# A nanobody against an octopus doublecortin domain-containing protein

The target is a doublecortin domain-containing protein from Octopus bimaculoides, possibly just one of its domains.

Target sequence: MSLIELSPSEIRYSQDSIKATFQNGTPLSDVIADIISGRKSPNDIPSIDVYLRNGTYYSSDNRRLYVFKEVQRIQPDLKIKVILNRILFVPKLTTRNGGRSIEIRD

Starting nanobody (VHH): QVQLVESGGGLVQAGDSLRLSCAASGRTSRIIAMAWFRQAPGKEREFVAAIILLFGFTYYADSVRGRFTISKDNAKNTVNLRMNSLKSEDTAIYYCAARTSPRGINVFDESMYDYWGQGTQVTVSS

The two are predicted to dock like this:
């Protein structure tokens, strides 16, 4: 595993949907608002894991990735530190659009 | 490229409410955030409230949280500050500010705002 820096736009989702909150109940929108305001740094968010598959980065940490992609809509030069995991086998991805977007279920 | 004009200031009594408006003109589609700052006599200008237009997120200084509400008028290029339960320490010149740069932002820092209005006086008598 290695730590690298990527734009959130270079990373695809591994799911079609996520909840609007983290497991501790914190709304994703609150974290987005805190980062956008400068109250919280992107580096205050634990690094997400990414996997390289056929030249494309994917992440299983879809809620944190969503937060970073929403911040990037206002801060297009945003880069994040990610943990690159090498995949010994190619997992099945069944996302509708290659992991380019994600829905909030709720 | 962006002009901001504040209105709605005046003299009121403690406990009263007042509504400030900031009308934006020019290249308003480039505005990312709008904010209110205030400056009391002999004090540095301080943050009051901000709104991120794309998301509608709002931010407040601790001294005004729960009393002031920032909002945008979707039908107009106008941002409003509704000020309830006014206190004498709210007496200040209130400035509207706007940010058009797409770089990272600290909404609380006045240096992050590209355009400023002339200010409107709010005076709260006890």
């Amino acid at each position: 595993m290695s730590l690298i820096e990527l734009s959130p736009s270079e990373i695809r989702y591994s799911q079609d949907s996520i909840k609007a909150t983290f497991q501790n109940g914190t709304p994703l929108s609150d974290v987005i608002a805190d980062i956008i305001s400068g109250r919280k740094s992107p580096n205050d968010i634990p690094s997400i894991d990414v996997y390289l598959r056929n030249g494309t980065y994917y992440s299983s940490d879809n809620r944190r990735l969503y937060v970073f992609k929403e911040v990037q809509r206002i801060q297009p030069d945003l880069k994040i530190k990610v943990i690159l995991n090498r995949i010994l086998f190619v997992p099945k991805l069944t996302t509708r659009n290659g992991g380019r977007s994600i829905e909030i279920r709720d | 490229q962006v002009q901001l004009v504040e209105s709605g200031g005046g003299l009121v009594q403690a406990g009263d409410s007042l509504r400030l408006s900031c009308a934006a003109s020019g290249r308003t589609s480039r505005i990312i955030a709008m904010a209110w700052f205030r400056q009391a006599p002999g004090k540095e200008r301080e943050f009051v409230a901000a709104i991120i237009l794309l998301f509608g997120f709002t931010y407040y200084a601790d001294s005004v949280r729960g009393r002031f509400t920032i909002s945008k008028d979707n039908a107009k290029n106008t941002v409003n500050l509704r000020m309830n339960s006014l206190k004498s320490e709210d007496t200040a010149i209130y400035y509207c500010a706007a940010r058009t740069s797409p770089r990272g932002i600290n909404v609380f820092d006045e240096s992050m705002y590209d355009y400023w209005g002339q200010g409107t006086q709010v005076t709260v008598s006890s």

The site has a helical face, formed by target S29, I32, A33, I35, I36 and S37 together with E70, R73 and I74. Beside it lie the G38–S41 loop, leading into P42, and loop residues Q75 and P76. Numbering runs sequentially along each chain and follows no antibody scheme.

All structures and binding outcomes here are computed, not measured. Each round alters the parent sequence, meaning the best design so far.

## CDR3 and the edge of the site

Round 1 makes G104V and N106H in CDR3, which, per the model, probably leave recognition of the target intact. The larger side chains turn glancing contacts into packing, V104 against target Q75 and H106 against target G38. Meanwhile, binder I105 stops packing against target I36, so gains and losses may cancel. The parent sequence stays.

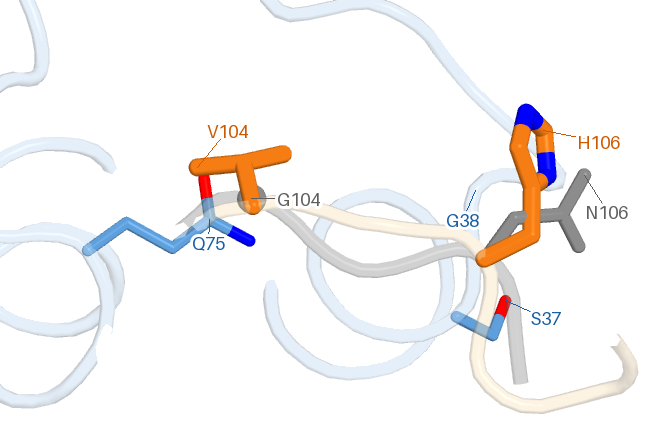
G104V and N106H near target S37, G38 and Q75, with old side chains in gray, new ones in orange and target residues in blue. The close-ups each come from a single predicted structure, whose polar contacts are dashed; only those that persist from model to model count as bonds in the text.

Round 2 combines Y59G in CDR2 with P102R in CDR3. This variant is predicted to bind far less tightly than the parent sequence and is dropped. The model cannot place it reliably. In the parent, Y59 hydrogen-bonds to the backbone of target A33 and rests against A33 and S37, while P102 lies against target P76. Glycine removes the tyrosine's ring and hydroxyl, a plausible cause, though this round cannot separate the substitutions.

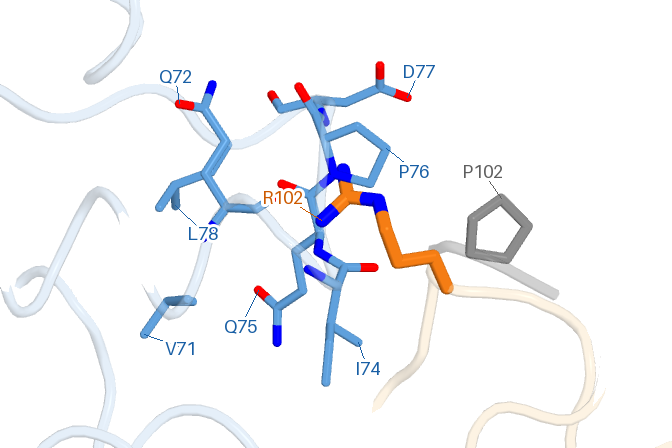
P102R overlaid on the parent's pose, near target I74, Q75 and P76.

Round 3 pairs S101T with P102R, and the computed outcome is a more stable complex. R102 keeps the contact with target P76 and adds a hydrogen bond to the backbone of target R73. Position 101 makes no lasting contact either way. The new bond is a reasonable explanation, although T101 could help indirectly, and the result points to Y59G as the problem in round 2. Both substitutions enter the parent sequence.

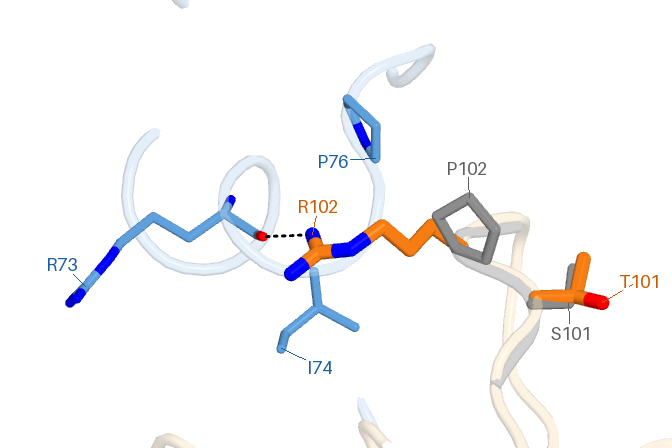
S101T and P102R, with target R73, I74 and P76.

## CDR1 and CDR3 around target I74

Round 4 introduces I32D in the binder's CDR1 and G104S in CDR3. The model suggests that they severely impair recognition, and neither is kept. No dependable pose emerges. Binder I32 only grazes target I74 in the parent, as G104 does target Q75. Since position 104 has already accepted valine, suspicion falls on the charged aspartate beside a hydrophobic surface.

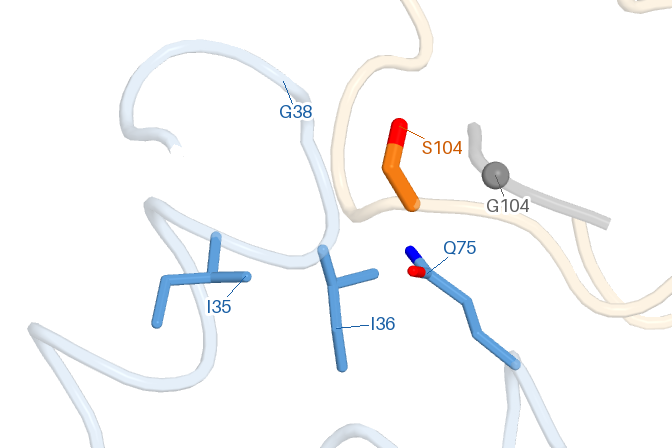
G104S overlaid on the parent's pose, near target I35, I36, G38 and Q75.

Round 5 tests binder I32Y alone. Predicted binding is far weaker, with no reliable placement, so the parent sequence stands. Losing a faint contact with target I74 hardly explains so large an effect. Perhaps isoleucine supports the neighboring loops in a way that neither a bulky ring nor a small charged group can.

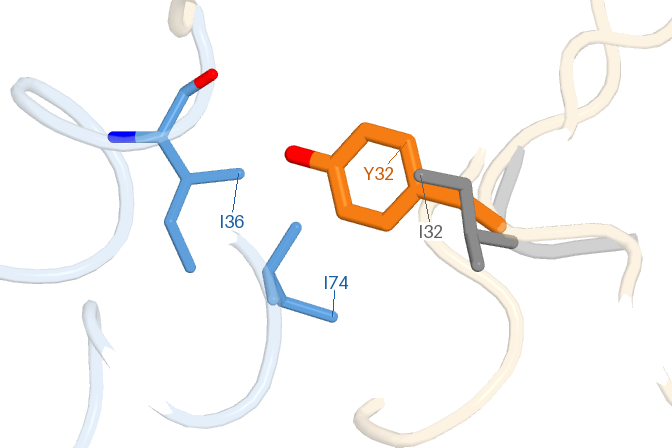
Binder I32Y overlaid on the parent's pose, beside target I36 and I74.

Round 6 makes R102S and I105L, leaving the modelled complex about as stable as before. S102 still sits against target P76 but loses the hydrogen bond to R73. Where I105 brushes target I36, S37, G38 and Q75, L105 forms a backbone-to-backbone hydrogen bond with G38. One bond may compensate for the other. Neither substitution is carried forward.

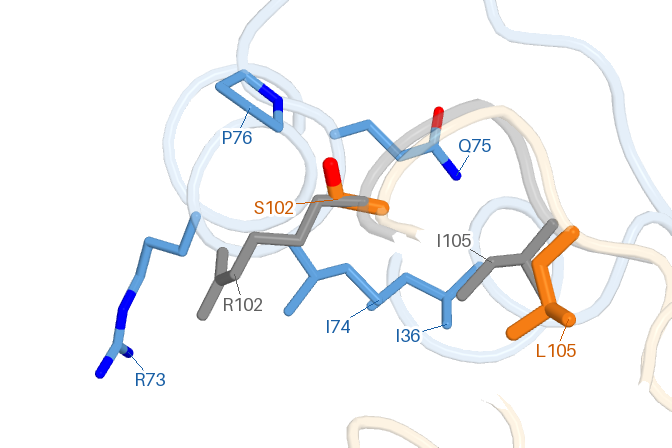
R102S and I105L, with target I36, R73, I74, Q75 and P76.

## CDR2 and the helical face

Round 7 combines F57L in CDR2 with F108W in CDR3. Per the model, recognition probably suffers greatly, and the pair is discarded. The variant has no trustworthy pose. In the parent, F57 spreads across target S29, I32, A33 and I36, and F108 lies against target R39. Leucine may cover too little of the helix, or tryptophan may be too large for its place.

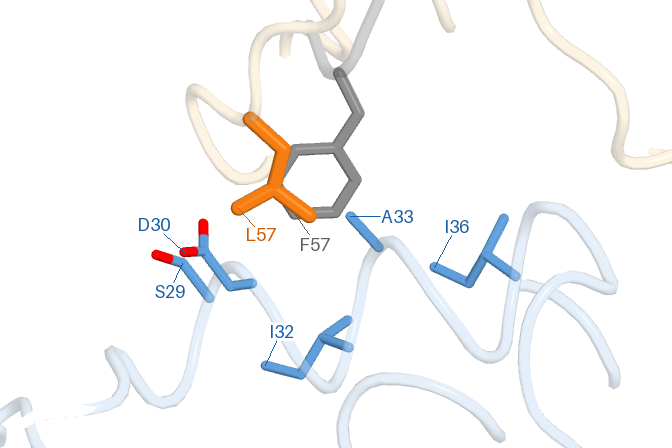
F57L, with target S29, D30, I32, A33 and I36.

Round 8 makes L54E and R102P. This variant is expected to bind far less tightly than the parent sequence, which is retained. The model finds no convincing placement. Proline gives up the hydrogen bond to target R73, but the starting design docks with proline there, making L54E the likelier cause. L54 nestles against target R73 and I74. Glutamate might seem a natural partner for arginine, yet this spot appears to need a nonpolar side chain.

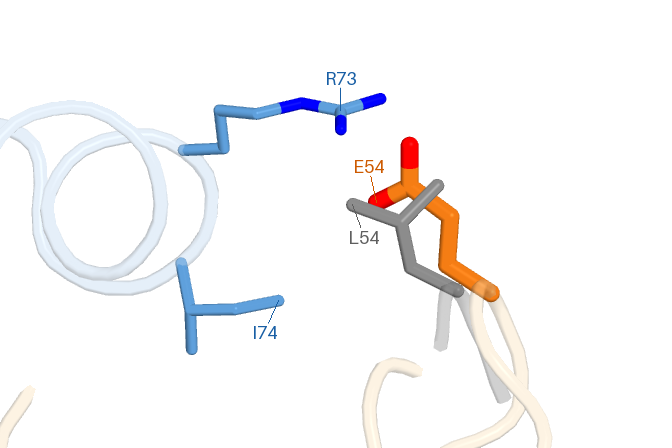
L54E overlaid on the parent's pose, beside target R73 and I74.

Round 9 brings I52V and L54S together in CDR2. They greatly destabilize the predicted complex and are not kept. The pose is again uncertain. In the parent, I52 presses against target I36, and L54 against R73 and I74. Both replacements remove hydrophobic surface, which plausibly loosens the fit, though their shares are unknown.

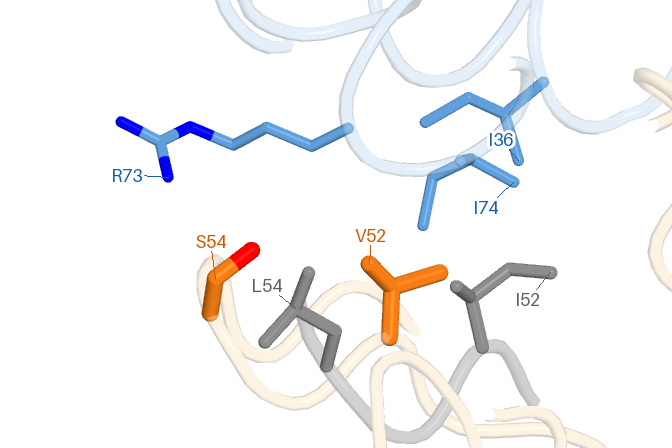
I52V and L54S, with target I36, R73 and I74.

## The Q75 rim and neighboring contacts

Round 10 tests G104K alone in CDR3, and the model indicates that it probably enhances recognition. Lysine, like glycine, only skims target Q75, so the contacts do not explain the gain. Replacing a flexible glycine might steady the loop, although valine brings no net benefit when paired with N106H. K104 joins the parent sequence.

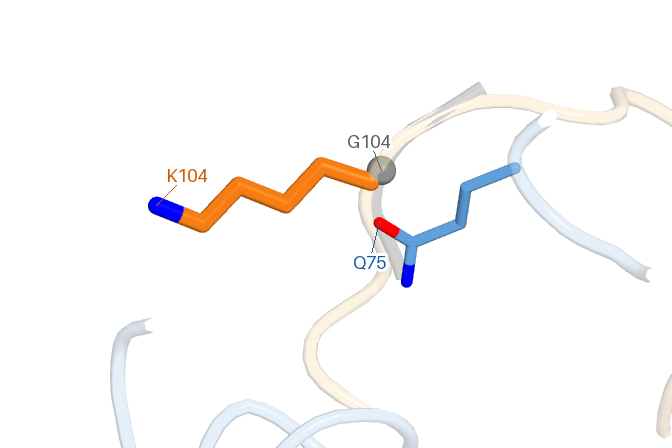
G104K beside target Q75.

Round 11 makes F55Y and Y59I in CDR2. The variant is predicted to bind far more weakly and is set aside. It cannot be docked with confidence. The parent's F55 fits against target I36, E70 and I74, where an added hydroxyl could be hard to accommodate. Isoleucine at 59 cannot supply tyrosine's hydrogen bond to target A33. Either substitution could be responsible.

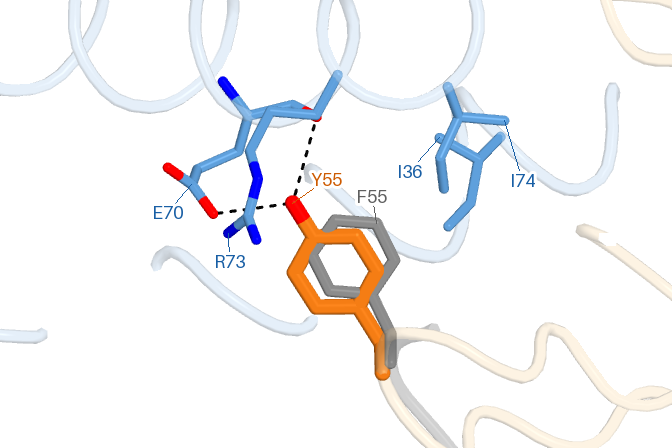
F55Y, with target I36, E70, R73 and I74.

Round 12 pairs K104R with M112S in CDR3, stabilizing the computed complex. Arginine keeps the light touch on target Q75 and also reaches S41 and P42, while position 112 has no persistent contact before or after. Arginine's broad, hydrogen-bonding tip may suit this polar rim, but such faint contacts cannot settle the credit. Both substitutions are carried forward.

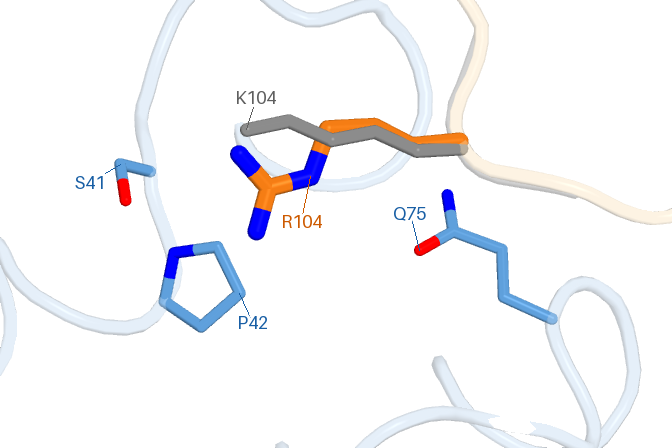
K104R, with target S41, P42 and Q75.

Round 13 introduces I105M and S111K in CDR3, which the model expects to enhance recognition. The parent's I105 by now has a backbone hydrogen bond with target G38, and M105 preserves it. Neither residue at 111 makes a steady contact. Binder framework residue R65 comes close to target R39, a normally unfavorable meeting of positive charges. These contacts leave the improvement unexplained. The pair enters the parent sequence.

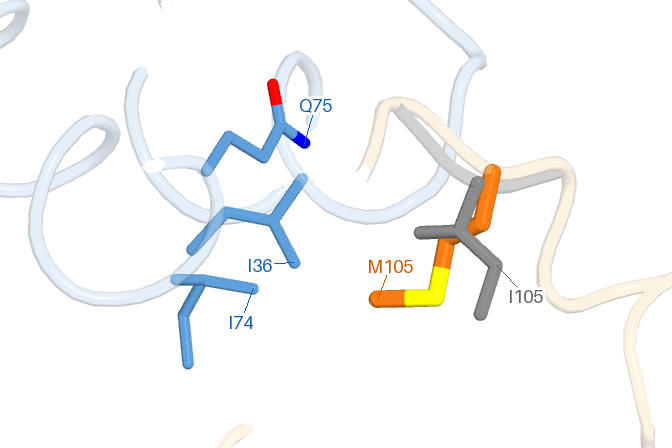
I105M, with target I36, I74 and Q75.

## Aromatic contacts along target A33 to R39

Round 14 combines F55P in CDR2 with R103I in CDR3. Predicted binding falls far below that of the parent sequence, which stays. No credible pose is found. In the parent, F55 lies against target I36 and E70, while R103 merely grazes I74 and Q75. Proline removes the aromatic ring and constrains the backbone, making it the more obvious suspect, though R103I is not tested alone.

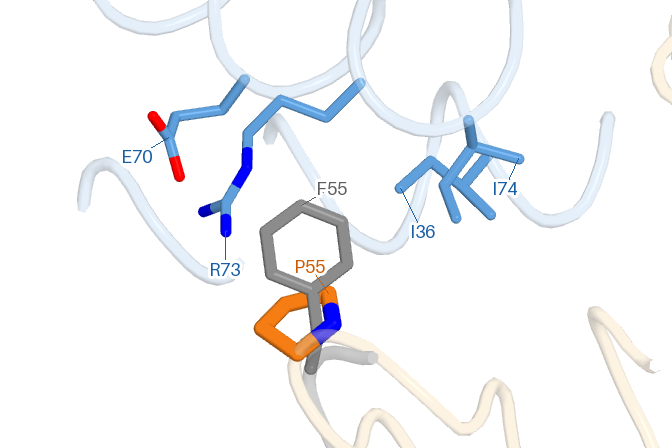
F55P overlaid on the parent's pose, near target I36, E70, R73 and I74.

Round 15 makes Y59W and F108N. The modelled complex is less stable, and neither is kept. W59 still rests on target A33 and S37 but lacks the hydrogen bond to A33, and N108 loses phenylalanine's contact with target R39. Elsewhere, binder I32 gains packing against target I74, and binder R65 moves away from R39. Those shifts apparently cannot make up for the losses.

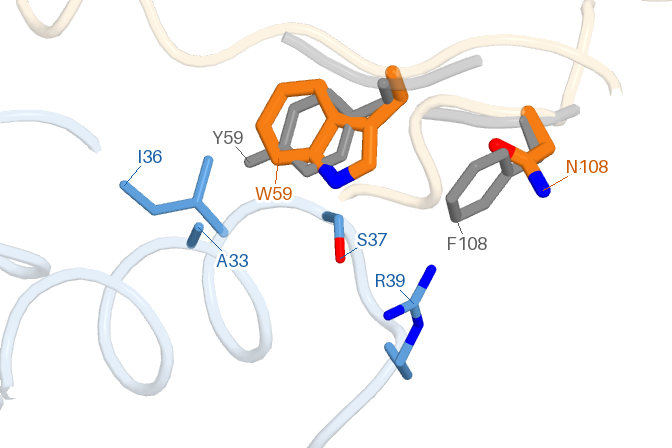
Y59W and F108N, with target A33, I36, S37 and R39.

Round 16 pairs R102H with F108D, which, per the model, probably impair recognition severely. H102 stays against target P76 but moves its hydrogen bond from the backbone of R73 to that of I74. D108 makes no steady contact, despite carrying the opposite charge to target R39. Binder I32 gains packing against target I74 while binder L54 loses it. Losing the ring at 108 may contribute, as in round 15. The parent sequence is unchanged.

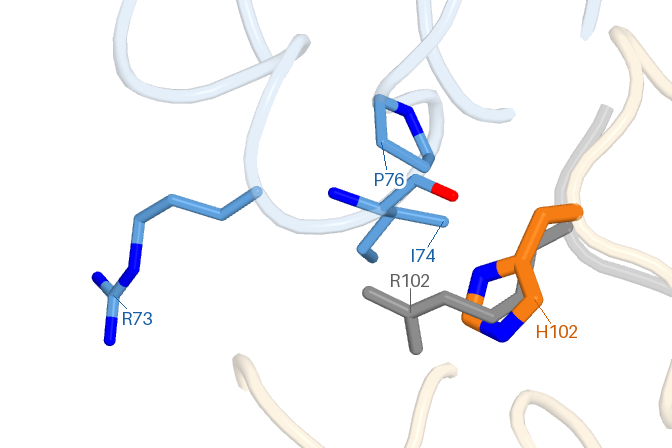
R102H, with target R73, I74 and P76.

Round 17 makes N106P and F108Y. The variant is predicted to bind far less tightly and is dropped. Its placement is unreliable. In the parent, N106 lightly touches target S37, and F108 lies against R39. Proline could distort the backbone between binder M105 and V107, both hydrogen-bonded to the target, or tyrosine's hydroxyl may fit poorly.

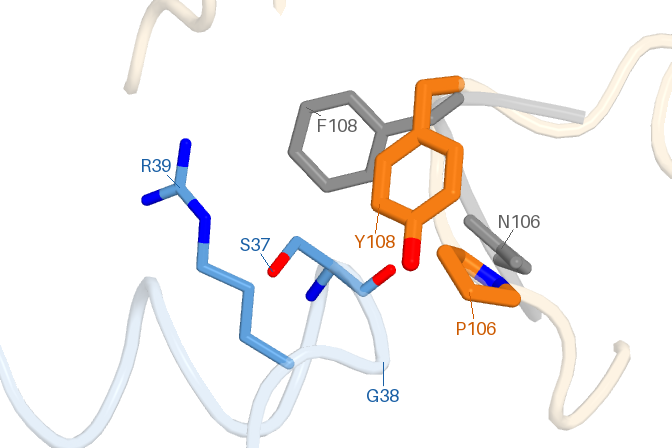
N106P and F108Y overlaid on the parent's pose, near target S37, G38 and R39.

## The whole interface

The best design comes from round 13 and carries S101T, P102R, G104R, I105M, S111K and M112S, all in CDR3. It is predicted to bind far better than the starting design, with a confidently modelled interface.

Final sequence: QVQLVESGGGLVQAGDSLRLSCAASGRTSRIIAMAWFRQAPGKEREFVAAIILLFGFTYYADSVRGRFTISKDNAKNTVNLRMNSLKSEDTAIYYCAARTTRRRMNVFDEKSYDYWGQGTQVTVSS

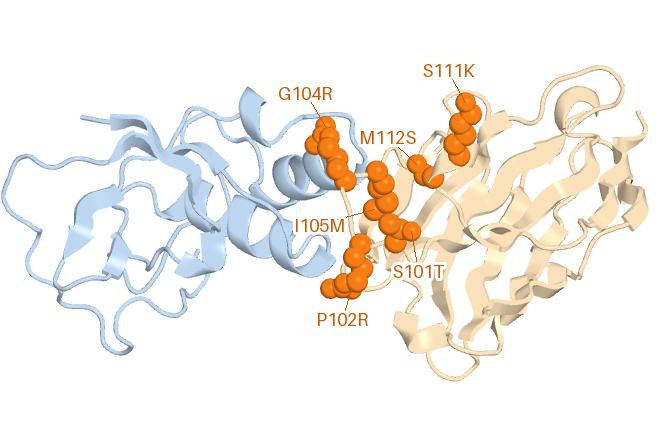
The final complex, with the target in pale blue, the binder in pale orange and side chains that differ from the start as orange spheres.

The predictions favor a hydrophobic CDR2 covering the target's helices. Binder I52, F55 and F57 gather around target I36, L54 meets R73 and I74, and Y59 offers A33 both a ring and a hydrogen bond.

In CDR3, they favor hydrogen bonds to the target's backbone. In the final model, R102 reaches target R73, and R104 reaches K40 while packing against S41. Binder M105 and V107 use their own backbones to bond with target G38 and S37, and F108 provides a nonpolar ring against R39. T101, K111 and S112 accompany predicted gains without steady contacts of their own.

The predictions disfavor tyrosine at binder position 32, and every variant that alters the CDR2 contacts or F108 fares worse, though always with a second substitution present. The cautious course is to preserve those side chains, avoid shrinking them or making them polar, and resist adding an acidic residue simply because a target arginine is nearby.